# Side-chain substitutions in a minibinder against Geobacter CheD

The target is the chemotaxis protein CheD from Geobacter sp.

Target sequence: MSRIVSVGISEFRVAAAPAILVTYGLGSCVGIALYDPVALTGGLAHTLLPAPVRALEHAEKSAKFTCWAVGLMVEELVKCGCASDHLVAKLAGGATMFEPQHRSTHGGIGERNVSAAREALERCGIPLVAEDTGDDYGRSLEFNTATGFIMVRALQRPIKQL

Starting binder: NKEEEEELRERYYEVQKLAEKAYEILEKNPDLTAEEQEILLDLLFTGSHDMEEFYEYYDIYQKVIDKNAQ

Here is the predicted structure of the unmutated complex.
Amino acid sequence: MSRIVSVGISEFRVAAAPAILVTYGLGSCVGIALYDPVALTGGLAHTLLPAPVRALEHAEKSAKFTCWAVGLMVEELVKCGCASDHLVAKLAGGATMFEPQHRSTHGGIGERNVSAAREALERCGIPLVAEDTGDDYGRSLEFNTATGFIMVRALQRPIKQL
Amino acid sequence: NKEEEEELRERYYEVQKLAEKAYEILEKNPDLTAEEQEILLDLLFTGSHDMEEFYEYYDIYQKVIDKNAQ
Repeated sequence: MSRIVSVGISEFRVAAAPAILVTYGLGSCVGIALYDPVALTGGLAHTLLPAPVRALEHAEKSAKFTCWAVGLMVEELVKCGCASDHLVAKLAGGATMFEPQHRSTHGGIGERNVSAAREALERCGIPLVAEDTGDDYGRSLEFNTATGFIMVRALQRPIKQL
Repeated sequence: NKEEEEELRERYYEVQKLAEKAYEILEKNPDLTAEEQEILLDLLFTGSHDMEEFYEYYDIYQKVIDKNAQ
């Protein structure tokens, strides 16, 4: 019987099988899943923003910022017995649901979150093997640590498996 | 349960909406007062994580955002 592990906004959780990591309400933020298929152990982060603003650069690192979330999860997964070179990643979210308030050449906050996640994964040497990002709708995730599959739910849309 | 999930989604979308606006204001507006900056930083640092604090200060966050939007 799998236990349900809820992942709140701005945080991450790790869990070994049998567990299902769930998060709700991915708008412009991203859900980042890391998985060790040998250890059957995974992590799920629900980030908020791409990177800290200048005033927060020296704040304690947390999964609130996408640029920090991957590294923090890798540290915790290794403490739980994972091998970092076994990890694969799946990514969801990064929608544009709210009217942008800026004239960025890089797009809105959703696109910036996705880019930050990709850059962080590359820095950690973790392959991104599936994603469901962008568009204009919110998503919720169920990440099953026994299988490595993620079920992505969105209002009035078919469930997608990553 | 389904009612709790829906309520949580709505709360998270509301947090995300205000946090995006605060983030963009902080990046681009040189005319913020020290008090306004502190309020927006509090949203990003504490209010975006602590739902009780978020709703306790919601009107203040919204007021500063509305004043400095556009």

All structures and outcomes here reflect how a computer model saw the interface, and none came from an experiment.

## Mutant 1: R9F and E27M

With R9F and E27M in the first helix, computed binding went down sharply. Phe9 lay against CheD's Tyr24 and Gly25, as arginine had, and also reached Ser140. Met27 touched the target's Val53 but could not keep glutamate's salt bridge to Arg112. The binder's Glu24 took over that pairing, while its Glu5 lost a hydrogen bond to Tyr24. Either substitution could have been responsible, and the starting design was kept.

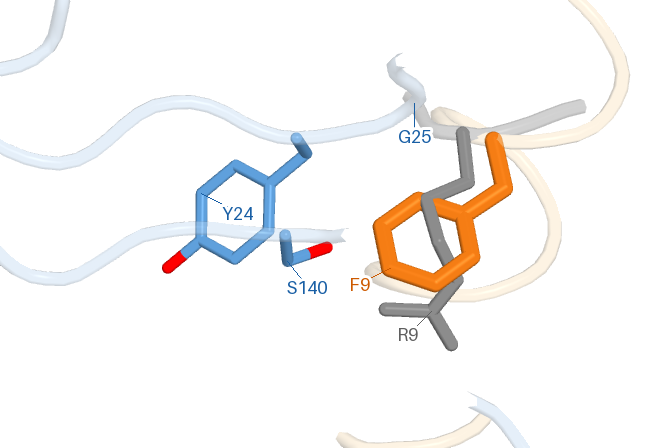
R9F beside CheD's Tyr24, Gly25 and Ser140, with the old side chain gray, the new one orange and target residues blue. Only one of the repeated predictions is pictured each time, with dashes for its possible hydrogen bonds; the discussion ignores those that don't recur across predictions.

## Mutant 2: R9E and K21R

R9E with K21R gave a better predicted binder. Glu9 stayed against the target's Tyr24 and Gly25 and added a hydrogen bond to Ser140, whose hydroxyl is a natural partner for a carboxylate. Lys21 had only grazed CheD's Gln101, and Arg21 made no consistent contact, so Glu9 was the likelier contributor. This became the best design so far, and both substitutions were carried forward.

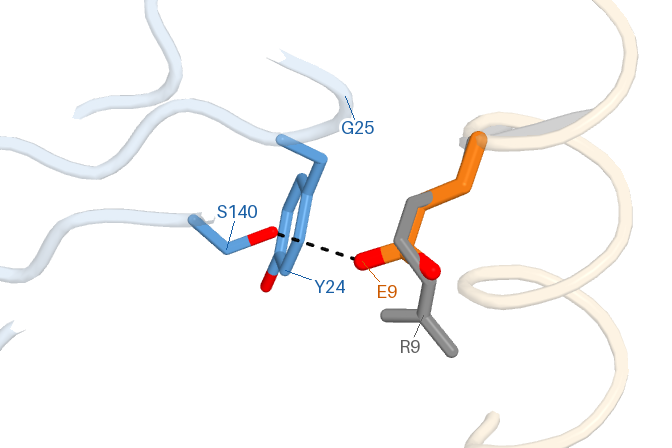
R9E with the target's Tyr24, Gly25 and Ser140.

## Mutant 3: Y23F and L44Q

The modelled interface deteriorated badly with Y23F and L44Q, which were dropped. Phe23 kept much of tyrosine's packing, on CheD's Leu49, Val53 and Ile109, but lacked the hydroxyl that had bonded to the Ala51 backbone. In the second helix, Gln44 retained a backbone hydrogen bond to the target's Lys64 while losing leucine's contacts with Leu49 and Leu56. Both a polar anchor and a hydrophobic patch were disturbed, and either may have mattered.

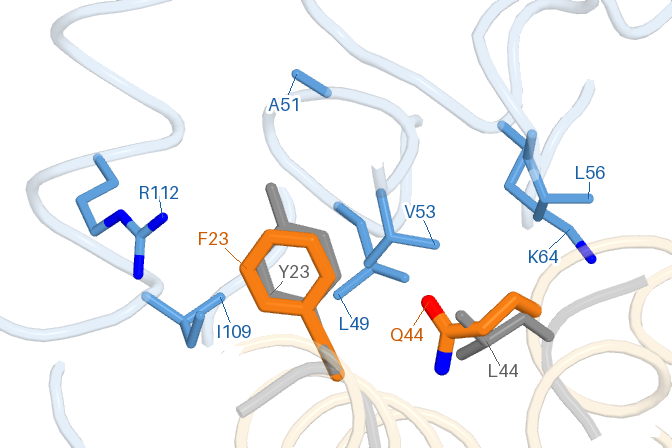
Y23F and L44Q among CheD's Leu49, Ala51, Val53, Leu56, Lys64, Ile109 and Arg112.

## Mutant 4: V15E and A19G

V15E and A19G together were expected to reduce affinity greatly, and neither was kept. Glu15 still touched CheD's Ile9, but put a charge where valine had offered a nonpolar surface. Gly19 lacked the methyl group that had rested on the target's Leu48, and glycine also tends to destabilize helices. The binder's Leu44 lost its packing with Leu49 and Leu56 too, suggesting that the disturbance spread to the second helix.

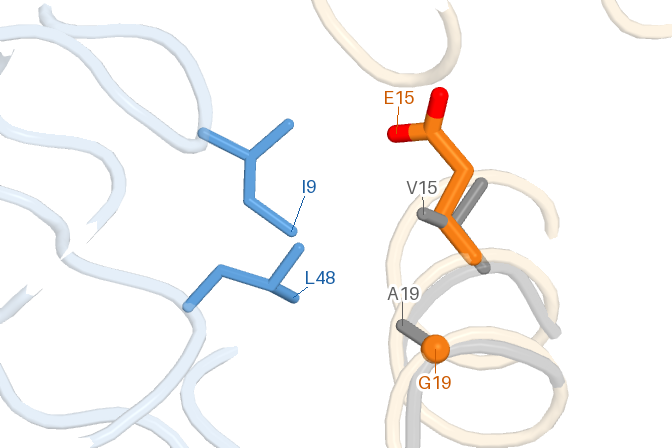
V15E and A19G near the target's Ile9 and Leu48.

## Mutant 5: L44N and Q70R

Combining L44N with Q70R produced a poorer predicted binder. Asn44 only brushed CheD's Lys64, giving up leucine's backbone hydrogen bond there and its contacts with Leu49 and Leu56. At the binder's C-terminus, Gln70 had hardly engaged the target, and Arg70 found no regular partner. As in mutant 3, a polar amide seemed a poor replacement for leucine between hydrophobic neighbors. Mutant 2 remained the best design so far.

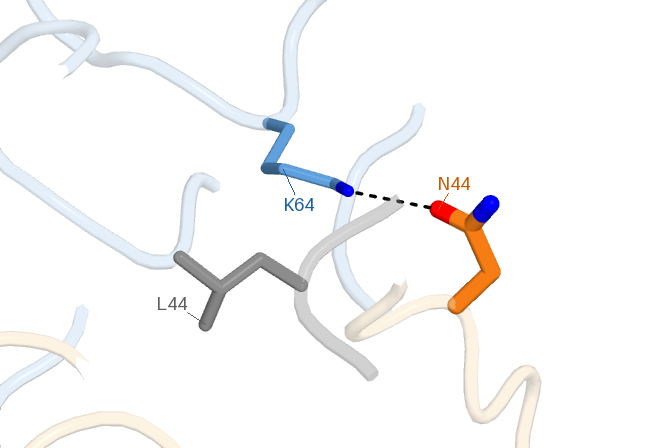
L44N near CheD's Lys64, with the old binder laid onto the new pose.

## Mutant 6: Y13T and Q16N

Computed binding fell steeply with Y13T and Q16N, and the pair was discarded. The binder could no longer be placed reliably, so the new contacts were unknown. Its Tyr13 had covered CheD's Gly25, Gly27, Met97 and Gly138, while Gln16 had hydrogen-bonded to the backbone of Gly25, Gly27 and Ser28. Glycines leave room for a large side chain to approach the main chain, and these shorter replacements probably lacked the reach.

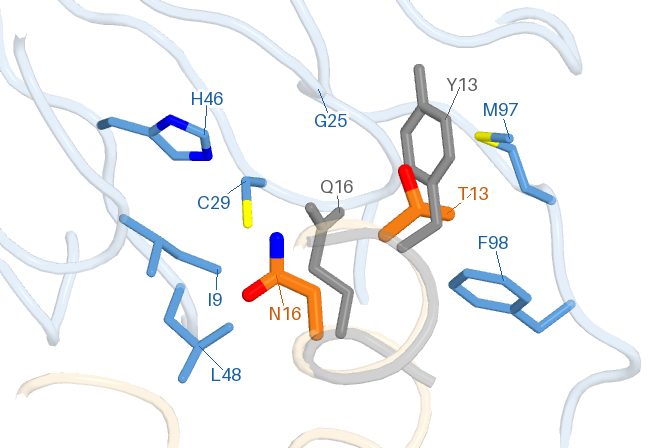
Q16N and Y13T laid onto the earlier design's pose, with CheD's Ile9, Gly25, Cys29, His46, Leu48, Met97 and Phe98.

## Mutant 7: Y13F, Y23I and E27Q

The combination of Y13F, Y23I and E27Q was a much poorer predicted binder and was set aside. No trustworthy docked arrangement emerged. Phe13 removed a hydroxyl, Ile23 removed both the ring and the group that bonded to CheD's Ala51, and Gln27 removed the charge that paired with Arg112. With three contact sites altered together, the cost of each could not be separated.

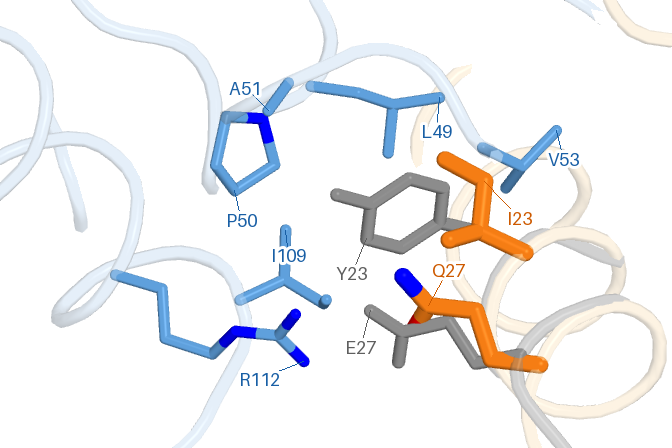
Y23I and E27Q laid onto the earlier design's pose, near the target's Leu49, Pro50, Ala51, Val53, Ile109 and Arg112.

## Mutant 8: Y12I and E20W

Under Y12I and E20W, the modelled interface deteriorated severely. The binder's Tyr12 had touched CheD's Gly8, Ile9, Tyr24 and His46 and hydrogen-bonded to the Ile9 backbone, whereas Ile12 reached only Tyr24 and Gly25. Trp20 lay against the target's Ile109 and Arg112 but lost glutamate's hydrogen bond to Ser28. The new hydrophobic contacts apparently did not make up for what was lost, and both substitutions were dropped.

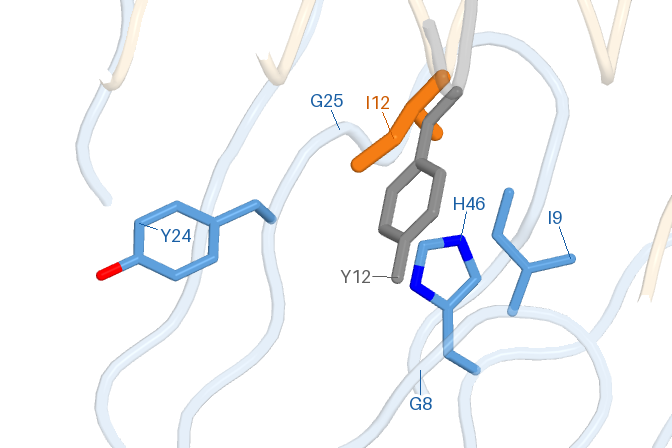
Y12I with CheD's Gly8, Ile9, Tyr24, Gly25 and His46.

## Mutant 9: Y23H and F45L

Y23H plus F45L sent computed binding far down, and mutant 2 stayed in place. The binder's position was too uncertain to read contacts from. Histidine is shorter and more polar than tyrosine, so it may have struggled to both cover CheD's Leu49, Pro50, Val53 and Ile109 and reach the Ala51 backbone. Leu45 also removed a ring that had rested on the target's Leu56 and Ala59.

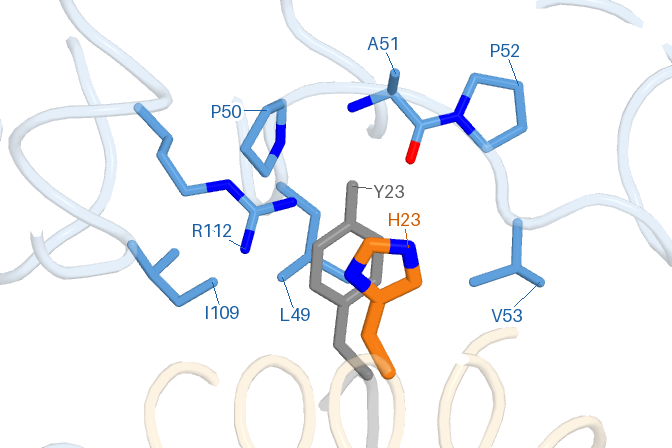
Y23H laid onto the earlier design's pose, beside CheD's Leu49 through Val53, Ile109 and Arg112.

## Mutant 10: E5L and E9H

A large reduction in affinity was expected from E5L and E9H, so neither was retained. Leu5 still touched CheD's Tyr24 but could not hydrogen-bond to it. His9 preserved the bond to the target's Ser140 while losing contact with Gly25 and giving up the negative charge. These modest contact changes did not fully explain the drop, but the Ser140 bond alone was not enough to prevent it.

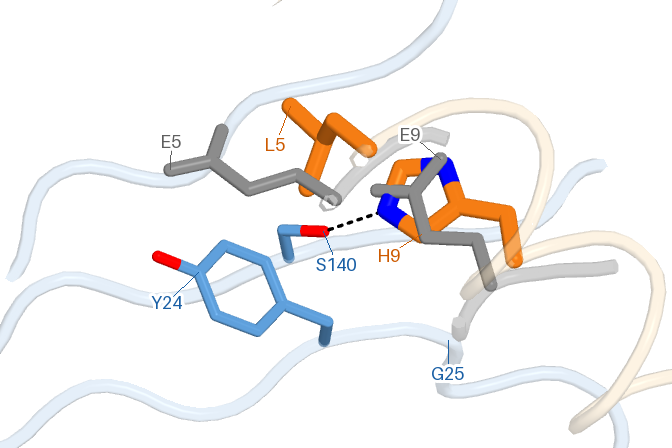
E9H and E5L with the target's Tyr24, Gly25 and Ser140.

## Mutant 11: F45E, M51I and Q70V

The modelled interface improved with F45E, M51I and Q70V. Glu45 kept phenylalanine's contact with CheD's Leu56 but lost those with Ala59 and Lys64, showing that the ring was dispensable in this combination. Position 51, in the third helix, stayed clear of the target. Val70 gained a hydrogen bond from its backbone to CheD's His102, a possible source of the gain, though no substitution was tested alone. All three entered the best design so far.

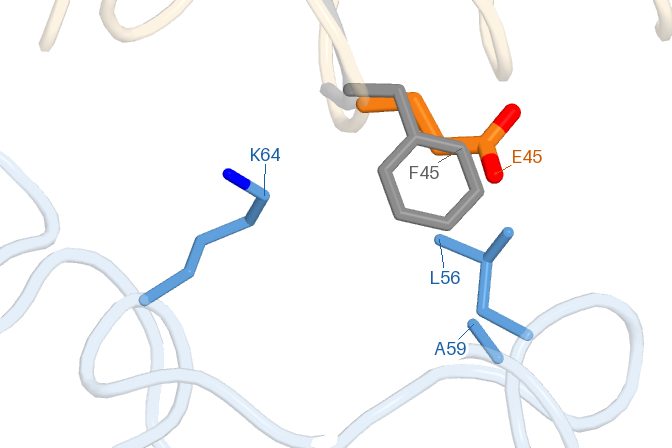
F45E near CheD's Leu56, Ala59 and Lys64.

## Mutant 12: Y12F, Y13M and K17I

Y12F, Y13M and K17I lowered computed binding and were not kept. Phe12 held the ring's contacts with CheD's Gly8, Ile9 and His46 but lost the bond to the Ile9 backbone. Met13 covered much of tyrosine's site, missing the target's Gly138, and Ile17 no longer reached Phe98 as lysine had. The binder's Glu9 also lost its Ser140 bond, so several small losses may have added up.

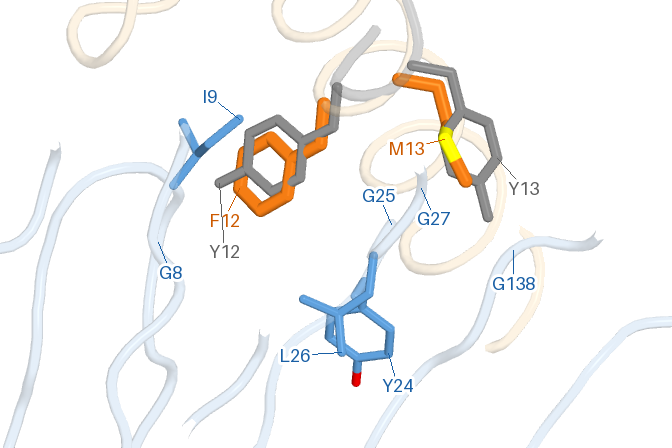
Y13M and Y12F with CheD's Gly8, Ile9, Tyr24 through Gly27 and Gly138.

## Mutant 13: V15T and K17R

Predicted affinity declined with V15T and K17R. Thr15 lost valine's already faint contact with CheD's Ile9, while Arg17 lay against Phe98 as lysine had. Elsewhere, the binder's Gln16 lost a hydrogen bond to the target's Cys29 backbone, and its Glu20 came close to the like-charged Glu99. Those indirect shifts might explain the cost of two conservative substitutions. Mutant 11 remained the best design so far.

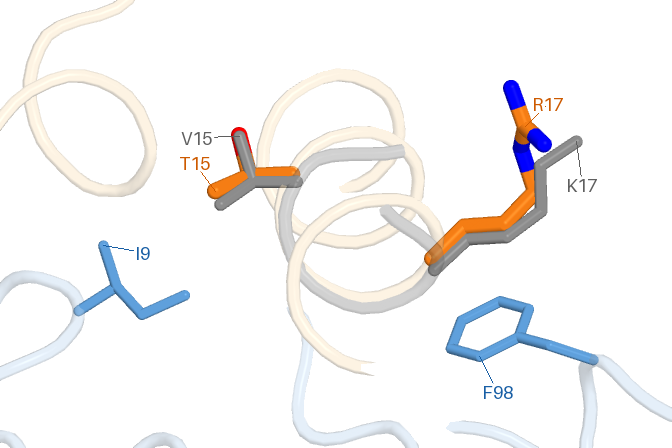
K17R and V15T beside the target's Phe98 and Ile9.

## Mutant 14: Y23E and E24K

Introducing Y23E and E24K made a far poorer predicted binder, which was discarded. It had no dependable placement on CheD. The binder's Glu24 had only skimmed the target's Ile109, whereas Tyr23 had been nestled among Leu49, Pro50, Ala51, Val53 and Ile109. Putting a carboxylate into that nonpolar site was the more obvious liability, although the charge reversal at position 24 could have contributed.

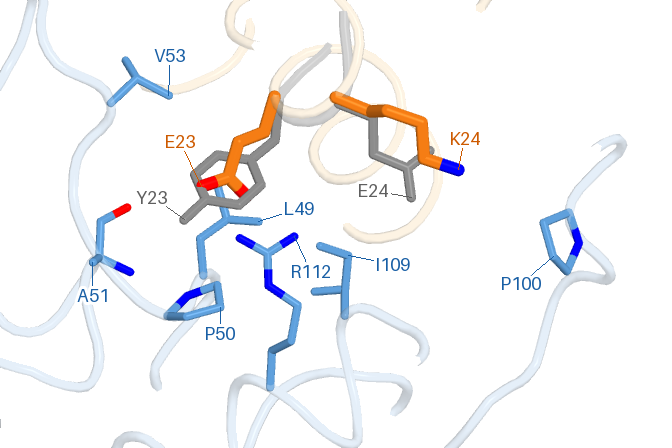
Y23E and E24K laid onto the earlier design's pose, with CheD's Leu49, Pro50, Ala51, Val53, Pro100, Ile109 and Arg112.

## Mutant 15: E5I and G47A

E5I and G47A were expected to enhance affinity. Ile5 stayed against CheD's Tyr24 without glutamate's hydrogen bond, so losing that bond was probably not the main problem in mutant 10. Gly47, in a binder loop, had made no consistent contact, but the backbone of Ala47 hydrogen-bonded to the target's Ser10 and Lys64. Less flexible alanine may have held the loop in a suitable shape. Both substitutions joined the best design so far.

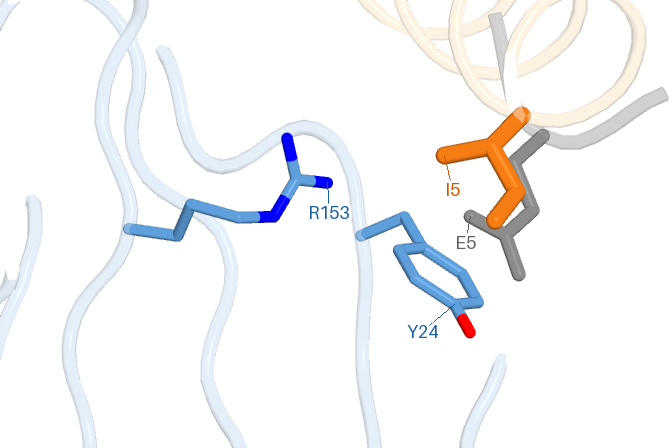
E5I with CheD's Tyr24 and Arg153.

## Mutant 16: Q16F and I51M

With Q16F and I51M, the modelled interface deteriorated drastically, and both were dropped. The binder's location became uncertain. Met51 merely restored a residue that earlier designs had tolerated away from the interface, which pointed to Phe16. Glutamine had sat against CheD's Cys29 and, in earlier models, bonded to the nearby backbone. A bulky ring with no polar groups probably fitted that site poorly.

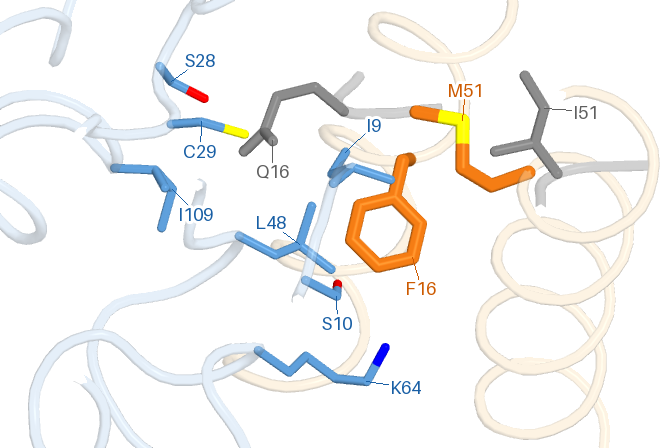
Q16F and I51M laid onto the earlier design's pose, with CheD's Ile9, Ser10, Ser28, Cys29, Leu48, Lys64 and Ile109.

## Mutant 17: Y13A, E27R and E45I

Computed binding went down heavily with Y13A, E27R and E45I, and none was kept. The binder docked differently. Ala13 lost all of tyrosine's contacts, Arg27 bonded to CheD's Ser10 instead of pairing with Arg112, and Ile45 moved onto the target's Leu49 and Ile109. Removing a large anchor while turning a salt bridge into a potential repulsion may have made the original orientation unfavorable.

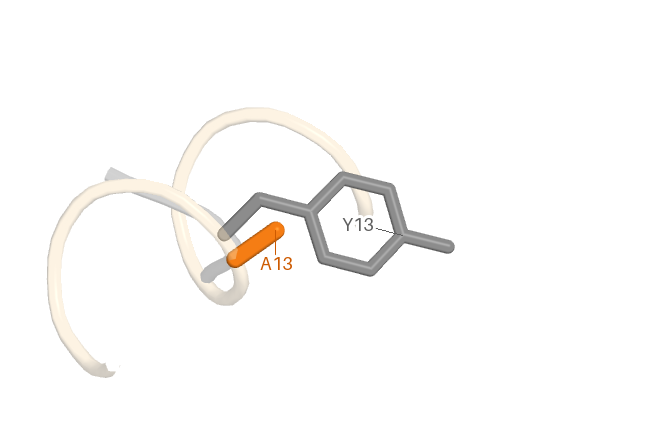
Y13A, with the old binder laid onto the new pose and no target residue close enough to be drawn.

## What the predictions favor for CheD

Mutant 15 was the best design overall and a far better predicted binder than the start. It carried E5I, R9E, K21R, F45E, G47A, M51I and Q70V.

Final binder: NKEEIEELEERYYEVQKLAERAYEILEKNPDLTAEEQEILLDLLETASHDIEEFYEYYDIYQKVIDKNAV

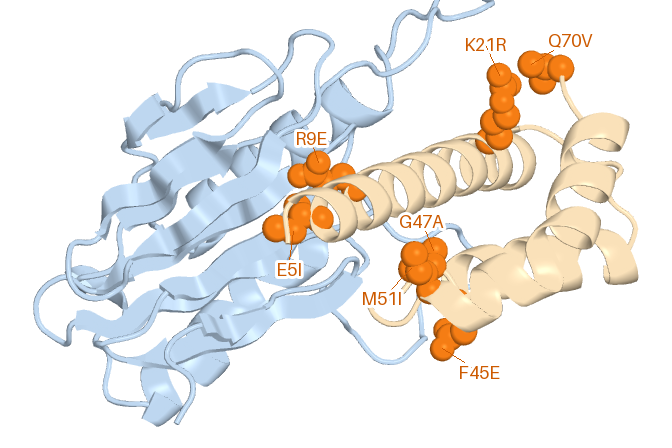
The final complex, with CheD pale blue, the binder pale orange and side chains that differ from the start as orange spheres.

The binder's first helix carried most of the interface, and the predictions favor keeping its tyrosines: Tyr12 against CheD's Ile9, Tyr24 and His46, Tyr13 over the glycine-rich surface by Met97, and Tyr23 in the nonpolar site where it also bonded to the Ala51 backbone. They favor a slender, polar glutamine at 16 and small nonpolar side chains at 15 and 19.

Glutamates suited three binder positions. In the final model, Glu9 bonded to CheD's Ser140 and formed a salt bridge with Arg153, Glu20 bonded to Ser28, and Glu27 paired with Arg112. Toward the edges, the predictions favor isoleucine at 5 against the target's Tyr24, leucine at 44 against Leu49, and alanine at 47 with its backbone facing Ser10 and Lys64.

Since substitutions always came in groups, these preferences are inferences. The modelled results argue against replacing the three tyrosines, shortening or enlarging Gln16, putting polar residues at 15 or 44, and removing the negative charge at 9, 20 or 27.